The starting design is an 82-residue minibinder that sets two helices and their connecting loop against ribonuclease P protein component 4 from Candidatus Helarchaeota archaeon.

Target: MANRIIKRKKFIKKIASEQIIVLFEQAKQIFKEDPGKSQRYTDMARAISKKCKARIPGQYKIQICRHCKSYLMPGKNCRIRIRSNKKRHMTITCFNCKKSTRYYY

Starting design: QQEQIEQIKEQIEQIMDIFSELIDSFHDYDDDDDEYKDYIFAQALKIMGSFLQQMNKQLQQLKQQQKKKKKKKKKKKKKKQQ

Predicted complex (target, then binder):
């Protein structure tokens, strides 16, 4: 019984993860023409992730502002800066909420 | 080509509305309630994502064709002015 539930949840998470990727790619493609629709795709991807308990891959997580959840397009509604003070890191500043997020790589 | 672009845009919006309703309808609280229901939901997600991908691909192809047409017209206009 528990083994069947785990396998069923894993299958649902796999399909959900695939659709999350599809939705982020659509958000990227439409952003220039319709930022509102781009945000709708992003919100749908986040909703799938939440409801199906499917992890959003790291490469797409950085495309969402951690504070206001806006879809981020470099050079349009956010700024990316690379620093190498103590550790190499990337700082993304969201222009919608004016907050910054630091990523170490 | 422009009429086809607007028709595809409308279809994409309709698919997005249905997809949003599908996502909102998922209820995870009864995990052991119905295995069949979970598989149907997963399949529906897959189908809706596939429709969006196909429609957006068609839209981009038509926009590229429209771009090439405008480029050819611009080149012809310059040639006539000489």
């Amino acid at each position: 019984m528990a083994n069947r539930i785990i396998k069923r949840k894993k299958f649902i998470k796999k399909i959900a993860s695939e659709q999350i990727i599809v939705l982020f790619e659509q958000a990227k493609q439409i952003f220039k023409e319709d930022p509102g629709k781009s945000q709708r795709y992003t919100d749908m991807a986040r909703a799938i992730s939440k409801k199906c308990k499917a992890r959003i891959p790291g490469q797409y997580k950085i495309q969402i502002c951690r504070h206001c959840k806006s879809y981020l397009m470099p050079g349009k509604n956010c700024r990316i800066r690379i620093r190498s003070n103590k550790k190499r890191h990337m700082t993304i500043t969201c222009f919608n909420c004016k907050k910054s997020t630091r990523y170490y790589y | 080509q422009q009429e086809q672009i607007e028709q595809i845009k409308e279809q994409i919006e309709q698919i997005m509305d249905i997809f949003s309703e599908l996502i909102d309808s998922f209820h995870d609280y009864d995990d052991d309630d119905d295995e069949y229901k979970d598989y149907i939901f997963a399949q529906a997600l897959k189908i809706m994502g596939s429709f969006l991908q196909q429609m957006n691909k068609q839209l981009q192809q038509l926009k590229q064709q429209q771009k090439k047409k405008k480029k050819k017209k611009k080149k012809k206009k310059k040639k006539k002015q000489q």

All structures and binding outcomes here are computer predictions, and none has been measured experimentally.

On the binder's first helix, Phe19 and Ile23 cover a nonpolar patch around target Met44 and Ile48, while Glu13 and Asp17 pair with target Lys37 and Arg40. The second helix runs past target Phe11, Ile15, Val22 and Gln26 to Glu33. The acidic loop lies near target Arg8 and Lys51. Every mutation below is made in the binder.

## Step 1: D28H and D32F

Both aspartates lie in the loop, Asp28 grazing target Lys51 and Lys53, and Asp32 grazing target Arg8. With D28H and D32F in place, predicted binding stays about level. His28 rests against target Lys9 and Phe32 against target Met1, but these peripheral contacts apparently add little. The starting design is kept.

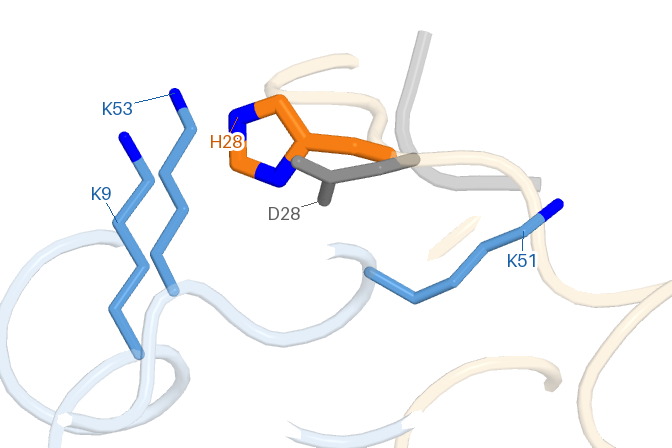
D28H near target Lys9, Lys51 and Lys53, with the old side chain gray, the new one orange and target residues blue. Throughout, dashed lines are the polar contacts of just the one model drawn; the text goes by what most predictions agree on, which may be fewer bonds.

## Step 2: M16F and D31N

Met16, on the first helix, lies against target Lys37, Arg40 and Tyr41, while loop residue Asp31 has no lasting contact. The change seems to hurt predicted binding, and both mutations are discarded. The variant cannot be placed reliably on the target. A rigid ring may fit poorly where flexible methionine lay, though D31N could also contribute.

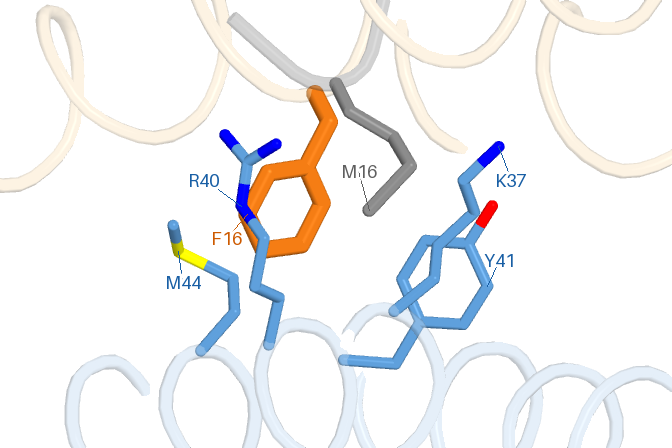
M16F with target Lys37, Arg40, Tyr41 and Met44.

## Step 3: N56L and Q60F

On the second helix, Asn56 hydrogen-bonds to target Gln26, and Gln60 brushes target Gln29. This variant has lower predicted affinity than the starting design and is set aside. Leu56 still touches Gln26 but cannot hydrogen-bond to it, and Phe60 gains no real hold. Binder Phe19 also loses target Leu23. These target glutamines probably prefer polar neighbors.

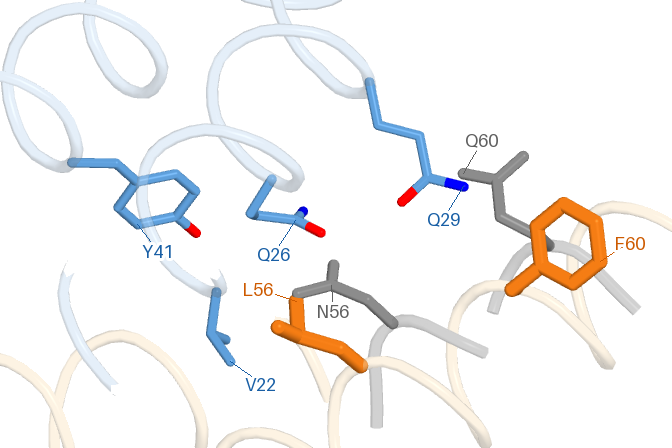
N56L and Q60F with target Val22, Gln26, Gln29 and Tyr41.

## Step 4: F26R, K46V and L52R

Loop residue Phe26 leans on target Lys51. On the second helix, Lys46 touches target Ile15 and Leu52 touches target Tyr41. Owing to these mutations, the modelled complex weakens, and none is kept. No dependable binding arrangement emerges. Replacing nonpolar side chains with arginines against an already basic target is a plausible cause.

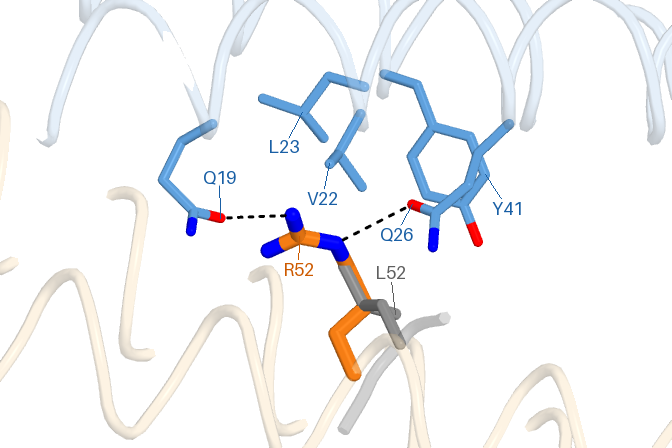
L52R with target Gln19, Val22, Leu23, Gln26 and Tyr41.

## Step 5: M16V and E35H

Met16 spans target Lys37, Arg40 and Tyr41, and loop residue Glu35 touches target Arg8. Relative to the starting design, predicted binding improves, making this the best design so far. Val16 gives up Lys37 and meets target Met44 alongside Arg40 and Tyr41. His35 stays against Arg8, which gains a salt bridge from binder Asp32. Compact valine may seat the helix better, but the credit cannot be divided between the mutations.

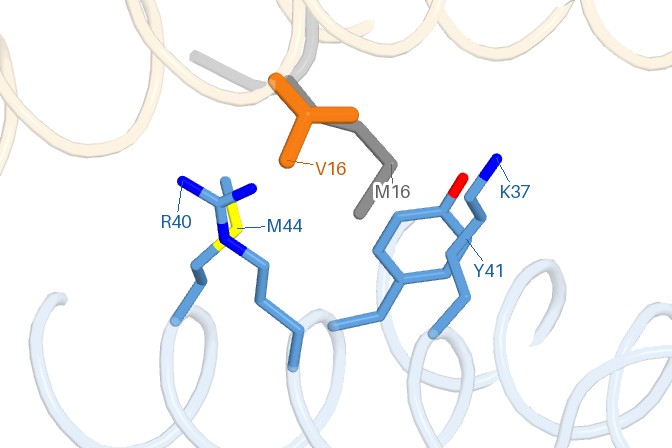
M16V with target Lys37, Arg40, Tyr41 and Met44.

## Step 6: D38H, K46R and L52Y

Along the second helix, Asp38 touches target Ile12 and forms a salt bridge with target Arg8. Lys46 meets target Ile15, and Leu52 lies against target Gln26 and Tyr41. With all three mutations in place, predicted binding falls sharply, and they are dropped.

His38 loses the salt bridge, while Arg46 adds target Phe11. Tyr52 hydrogen-bonds to Gln26 and reaches target Val22 but leaves Tyr41, and binder Phe19 loses target Ile48. The lost charge pair and disturbed nonpolar contacts may outweigh the additions.

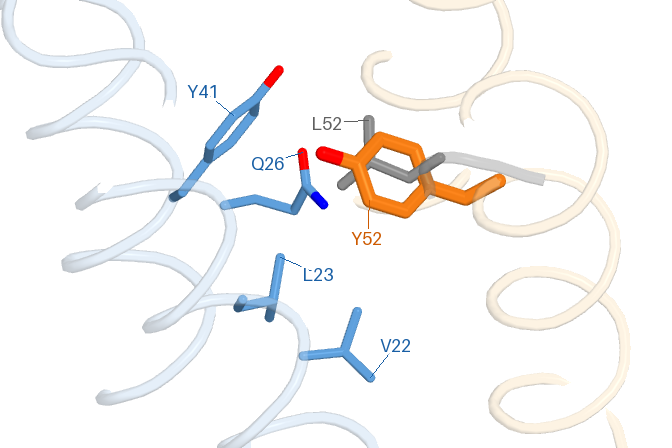
L52Y with target Val22, Leu23, Gln26 and Tyr41.

## Step 7: F19H, Y39R and F41N

Phe19 covers target Leu23, Met44 and Ile48. On the second helix, Tyr39 meets target Phe11 and Phe41 meets target Cys52. The change seems to hurt modelled binding and is not adopted. His19 hydrogen-bonds to target Gln19 but loses Ile48, Asn41 makes no persistent contact, and Arg39 lies against Phe11 and the like-charged target Arg8. Polar replacements probably cover these nonpolar surfaces less well.

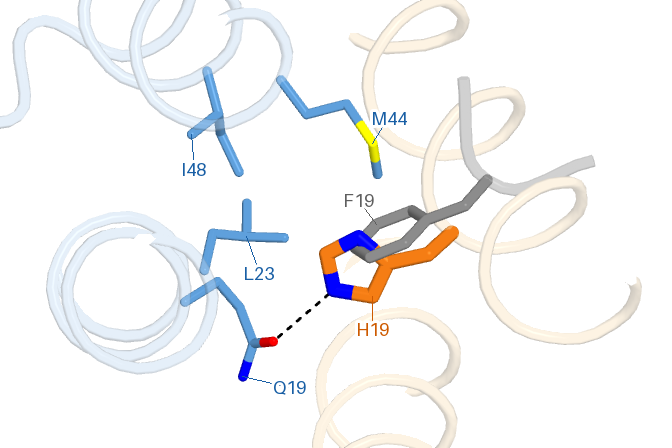
F19H with target Gln19, Leu23, Met44 and Ile48.

## Step 8: S20E, F26L and K46R

Ser20, on the first helix, touches target Met44. Phe26 contacts target Lys51 and Cys52, with a backbone hydrogen bond to the former, and Lys46 rests on target Ile15. This variant has higher predicted affinity than the best design so far and replaces it.

Glu20 keeps Met44 and adds a salt bridge to target Arg40. Arg46 keeps Ile15 and pairs with target Glu18, despite the positive target Lys14 nearby. Leu26 retains the Lys51 contacts. The new charge pairs are a likely explanation, although the loop loses others. K46R also featured in step 6, so its presence alone does not decide the result.

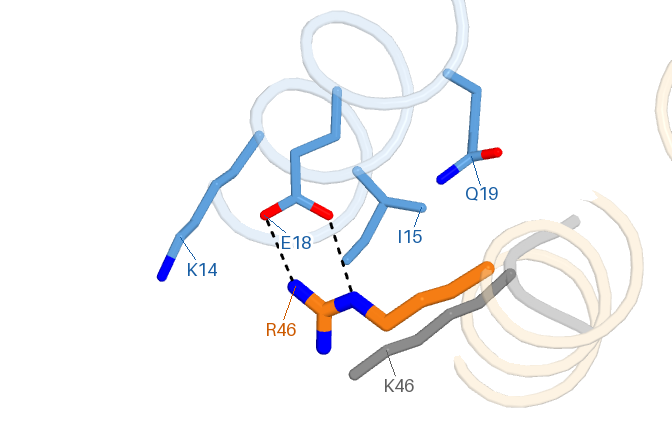
K46R with target Lys14, Ile15, Glu18 and Gln19.

## Step 9: E13Q and D34P

Glu13 forms salt bridges with target Lys37 and Arg40. Loop residue Asp34 does so with target Arg4 and Arg8, and touches target Ile5. Owing to this pair, the complex is predicted to weaken, so neither is retained. Gln13 offers only a hydrogen bond to Lys37. Pro34 meets Ile5 and target Lys9, with a backbone hydrogen bond to Arg8. Neutral contacts seem a poor substitute for charge pairing here.

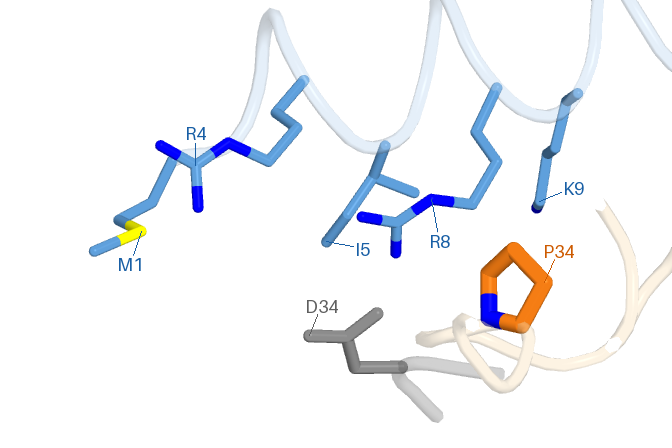
D34P with target Met1, Arg4, Ile5, Arg8 and Lys9.

## Step 10: F19W, D24A and R46P

Phe19 contacts target Gln19, Leu23, Met44 and Ile48. Asp24 has a backbone hydrogen bond with target Lys51, and Arg46 engages target Ile15 and Glu18. Against the best design so far, computed binding deteriorates greatly, and the variant is abandoned.

Ala24 preserves the backbone bond. Trp19 reaches target Val22 but loses Gln19 and Ile48, and Pro46 forfeits the Glu18 salt bridge. Proline lacks the amide hydrogen a helix needs, so distortion may explain why binder Ala42 also leaves Ile15.

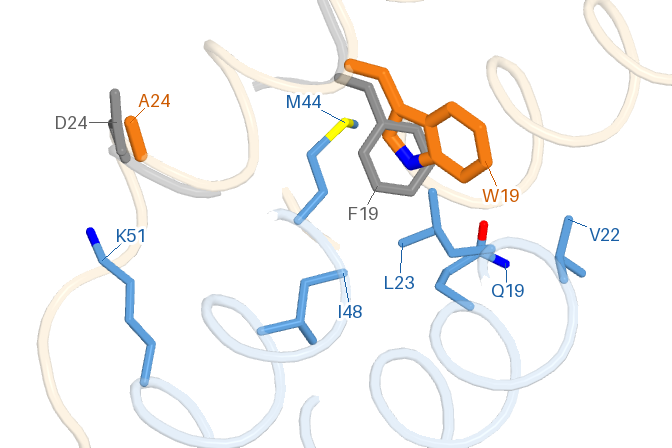
F19W and D24A with target Gln19, Val22, Leu23, Met44, Ile48 and Lys51.

## Step 11: L26V and L45R

Leu26 holds target Lys51 through side-chain contact and a backbone hydrogen bond. Leu45, on the second helix, only skims target Ile15 and Gln19. With L26V and L45R in place, predicted binding falls steeply, and both are discarded. The variant's position is too uncertain to read contacts from. Arginine may bury a charge between the proteins, or shorter valine may support the loop less well.

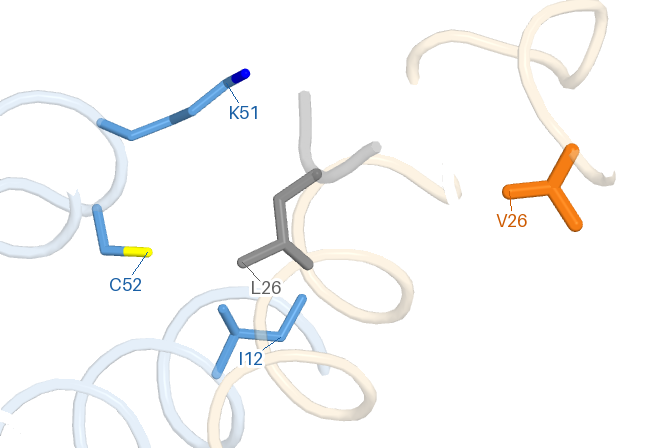
L26V, with the variant overlaid on the earlier design's pose, near target Ile12, Lys51 and Cys52.

## Step 12: V16I and D38E

Val16 sits against target Arg40, Tyr41 and Met44, and Asp38 now touches only target Ile12. The change seems to hurt predicted binding badly and is not carried forward. Ile16 trades Met44 for target Lys37, and Glu38 gains a salt bridge to target Arg8. Elsewhere, binder Phe19 loses target Gln19 and binder Tyr29 loses target Lys9. The larger side chains may shift the fit, but these contacts do not explain so large a drop.

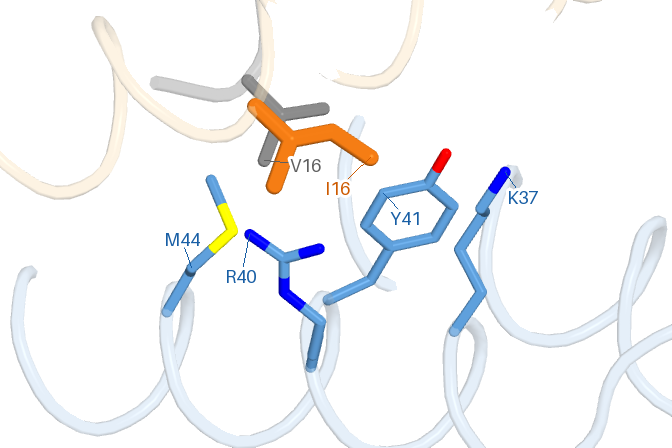
V16I with target Lys37, Arg40, Tyr41 and Met44.

## Step 13: E13I and D28E

Glu13 pairs with target Lys37 and Arg40, while Asp28 hardly reaches target Lys51. This variant has lower predicted affinity than the best design so far, which stands. Glu28 remains marginal, and Ile13 makes no lasting contact. Together with step 9, this suggests that position 13 needs its negative charge, although neither step changes it alone.

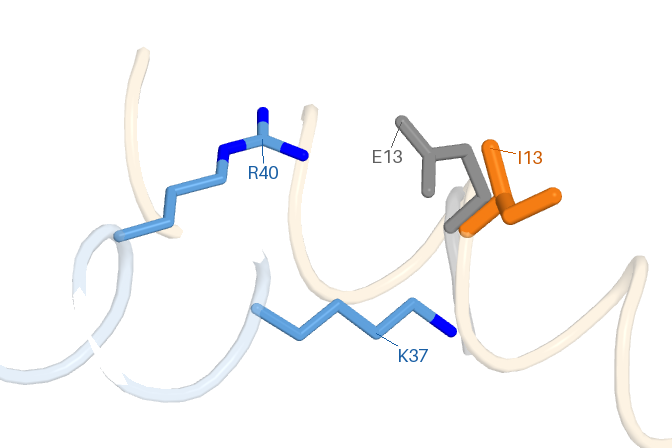
E13I with target Lys37 and Arg40.

## Step 14: K63I and K67R

Far along the second helix, Lys63 forms a salt bridge with target Glu33, and Lys67 has no consistent partner. Owing to these mutations, the modelled complex strengthens, and the variant becomes the best design so far. Ile63 stays against Glu33 while Arg67 takes over the salt bridge, despite lying near target Lys32. Binder Asn56 gains a hydrogen bond to target Gln29. The pair may work by sharing the jobs of surface contact and charge pairing.

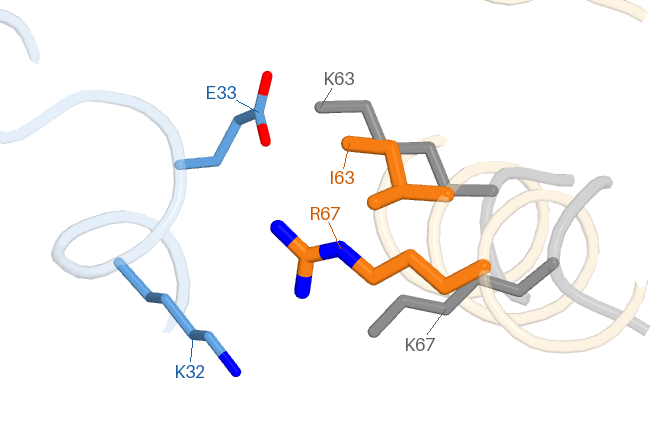
K63I and K67R with target Lys32 and Glu33.

## Step 15: D34Q and Q53V

Asp34 touches target Ile5 and pairs with target Arg8, while Gln53, on the second helix, lies against target Val22. Relative to the best design so far, predicted binding deteriorates, and neither mutation is kept. Gln34 moves to target Lys9 and Val53 to target Gln26. As in step 9, removing the charge at position 34 probably loosens the loop's hold.

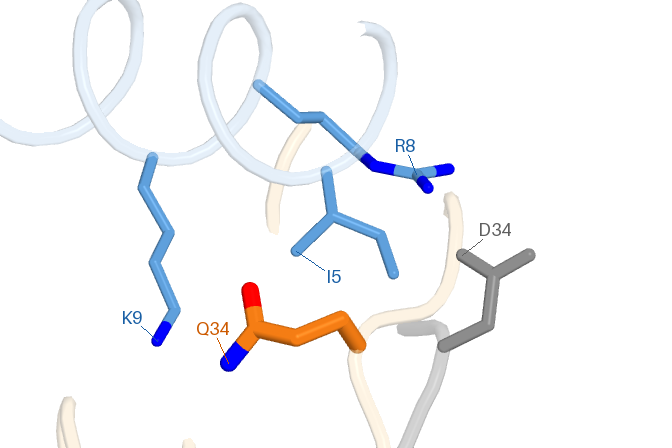
D34Q with target Ile5, Arg8 and Lys9.

## Step 16: I23D and D32R

Ile23 nestles against target Met44, Ala47 and Ile48, with a backbone hydrogen bond to target Lys51. Asp32 only grazes target Ile5 and Lys9. With I23D and D32R in place, predicted binding plunges, and both are dropped. No trustworthy arrangement of the complex is found. Burying aspartate in a nonpolar patch is likely costly, and Arg32 may be repelled by the basic surface nearby.

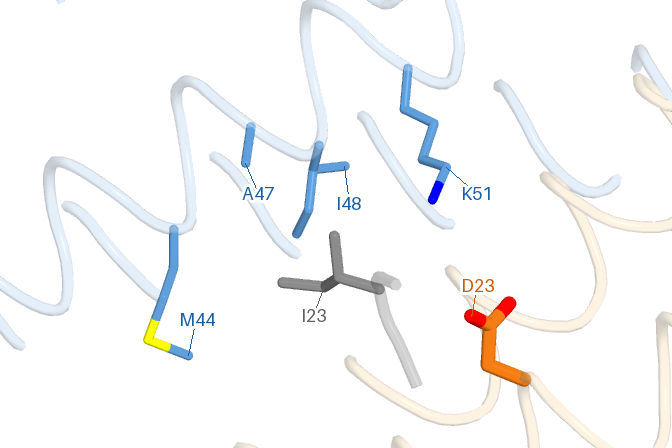
I23D, with the variant overlaid on the earlier design's pose, near target Met44, Ala47, Ile48 and Lys51.

## Step 17: F19M and Q43L

Phe19 spreads across target Gln19, Leu23, Met44 and Ile48, and Gln43, on the second helix, touches target Phe11. The change seems to do little to predicted binding, so the existing design stays. Met19 keeps only Met44, Leu43 remains against Phe11, and binder Leu45 gains contact with Gln19. Methionine may be an adequate nonpolar substitute, or Q43L may offset a loss.

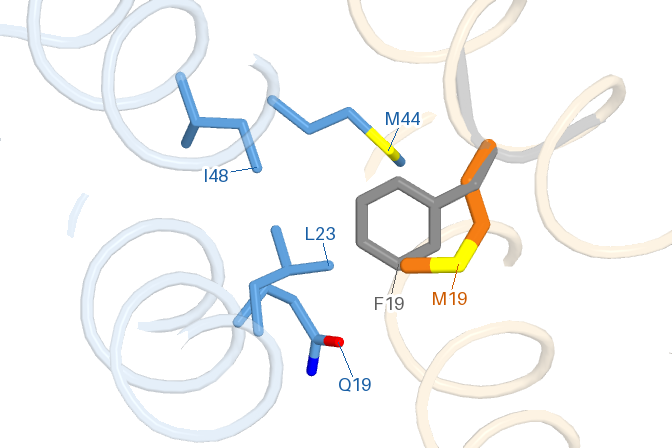
F19M with target Gln19, Leu23, Met44 and Ile48.

## What the target wants

The best design overall comes from step 14 and carries M16V, S20E, F26L, E35H, K46R, K63I and K67R. It is predicted to bind far better than the starting design, and its interface is modelled with confidence.

Final design: QQEQIEQIKEQIEQIVDIFEELIDSLHDYDDDDDHYKDYIFAQALRIMGSFLQQMNKQLQQLIQQQRKKKKKKKKKKKKKQQ

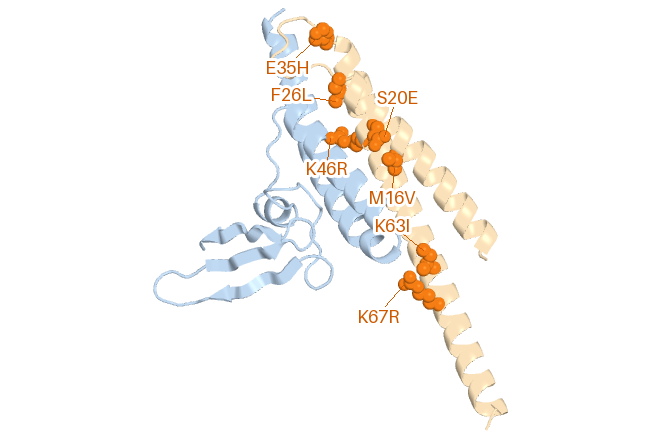
The whole final complex, with the target pale blue, the binder pale orange and side chains that differ from the start as orange spheres.

Since mutations always came in groups, preferences at single positions are inferences. The predictions favor a nonpolar core against target Leu23, Tyr41, Met44 and Ile48, supplied by binder Val16, Phe19, Ile23 and Leu52, with methionine a possible alternative at 19. Acidic residues at binder positions 13, 17 and 20 suit target Lys37 and Arg40. In the loop, Leu26 and backbone hydrogen bonds hold target Lys51, while Asp30 and Asp34 pair with target Lys53 and Arg8.

On the binder's second helix, the predictions favor Tyr39 and Ala42 against the nonpolar stretch from target Phe11 to Ile15, and polar Asn56 beside target Gln26 and Gln29. Positive charge fits where it has an acidic partner, as Arg46 does in target Glu18 and Arg67, supported by Ile63, does in target Glu33.

The predictions argue against charged residues at binder positions 23, 45 and 52, side chains larger than valine at 16, bulkier rings at 19 and 52, proline within a helix, and loss of the acids at 13 and 34.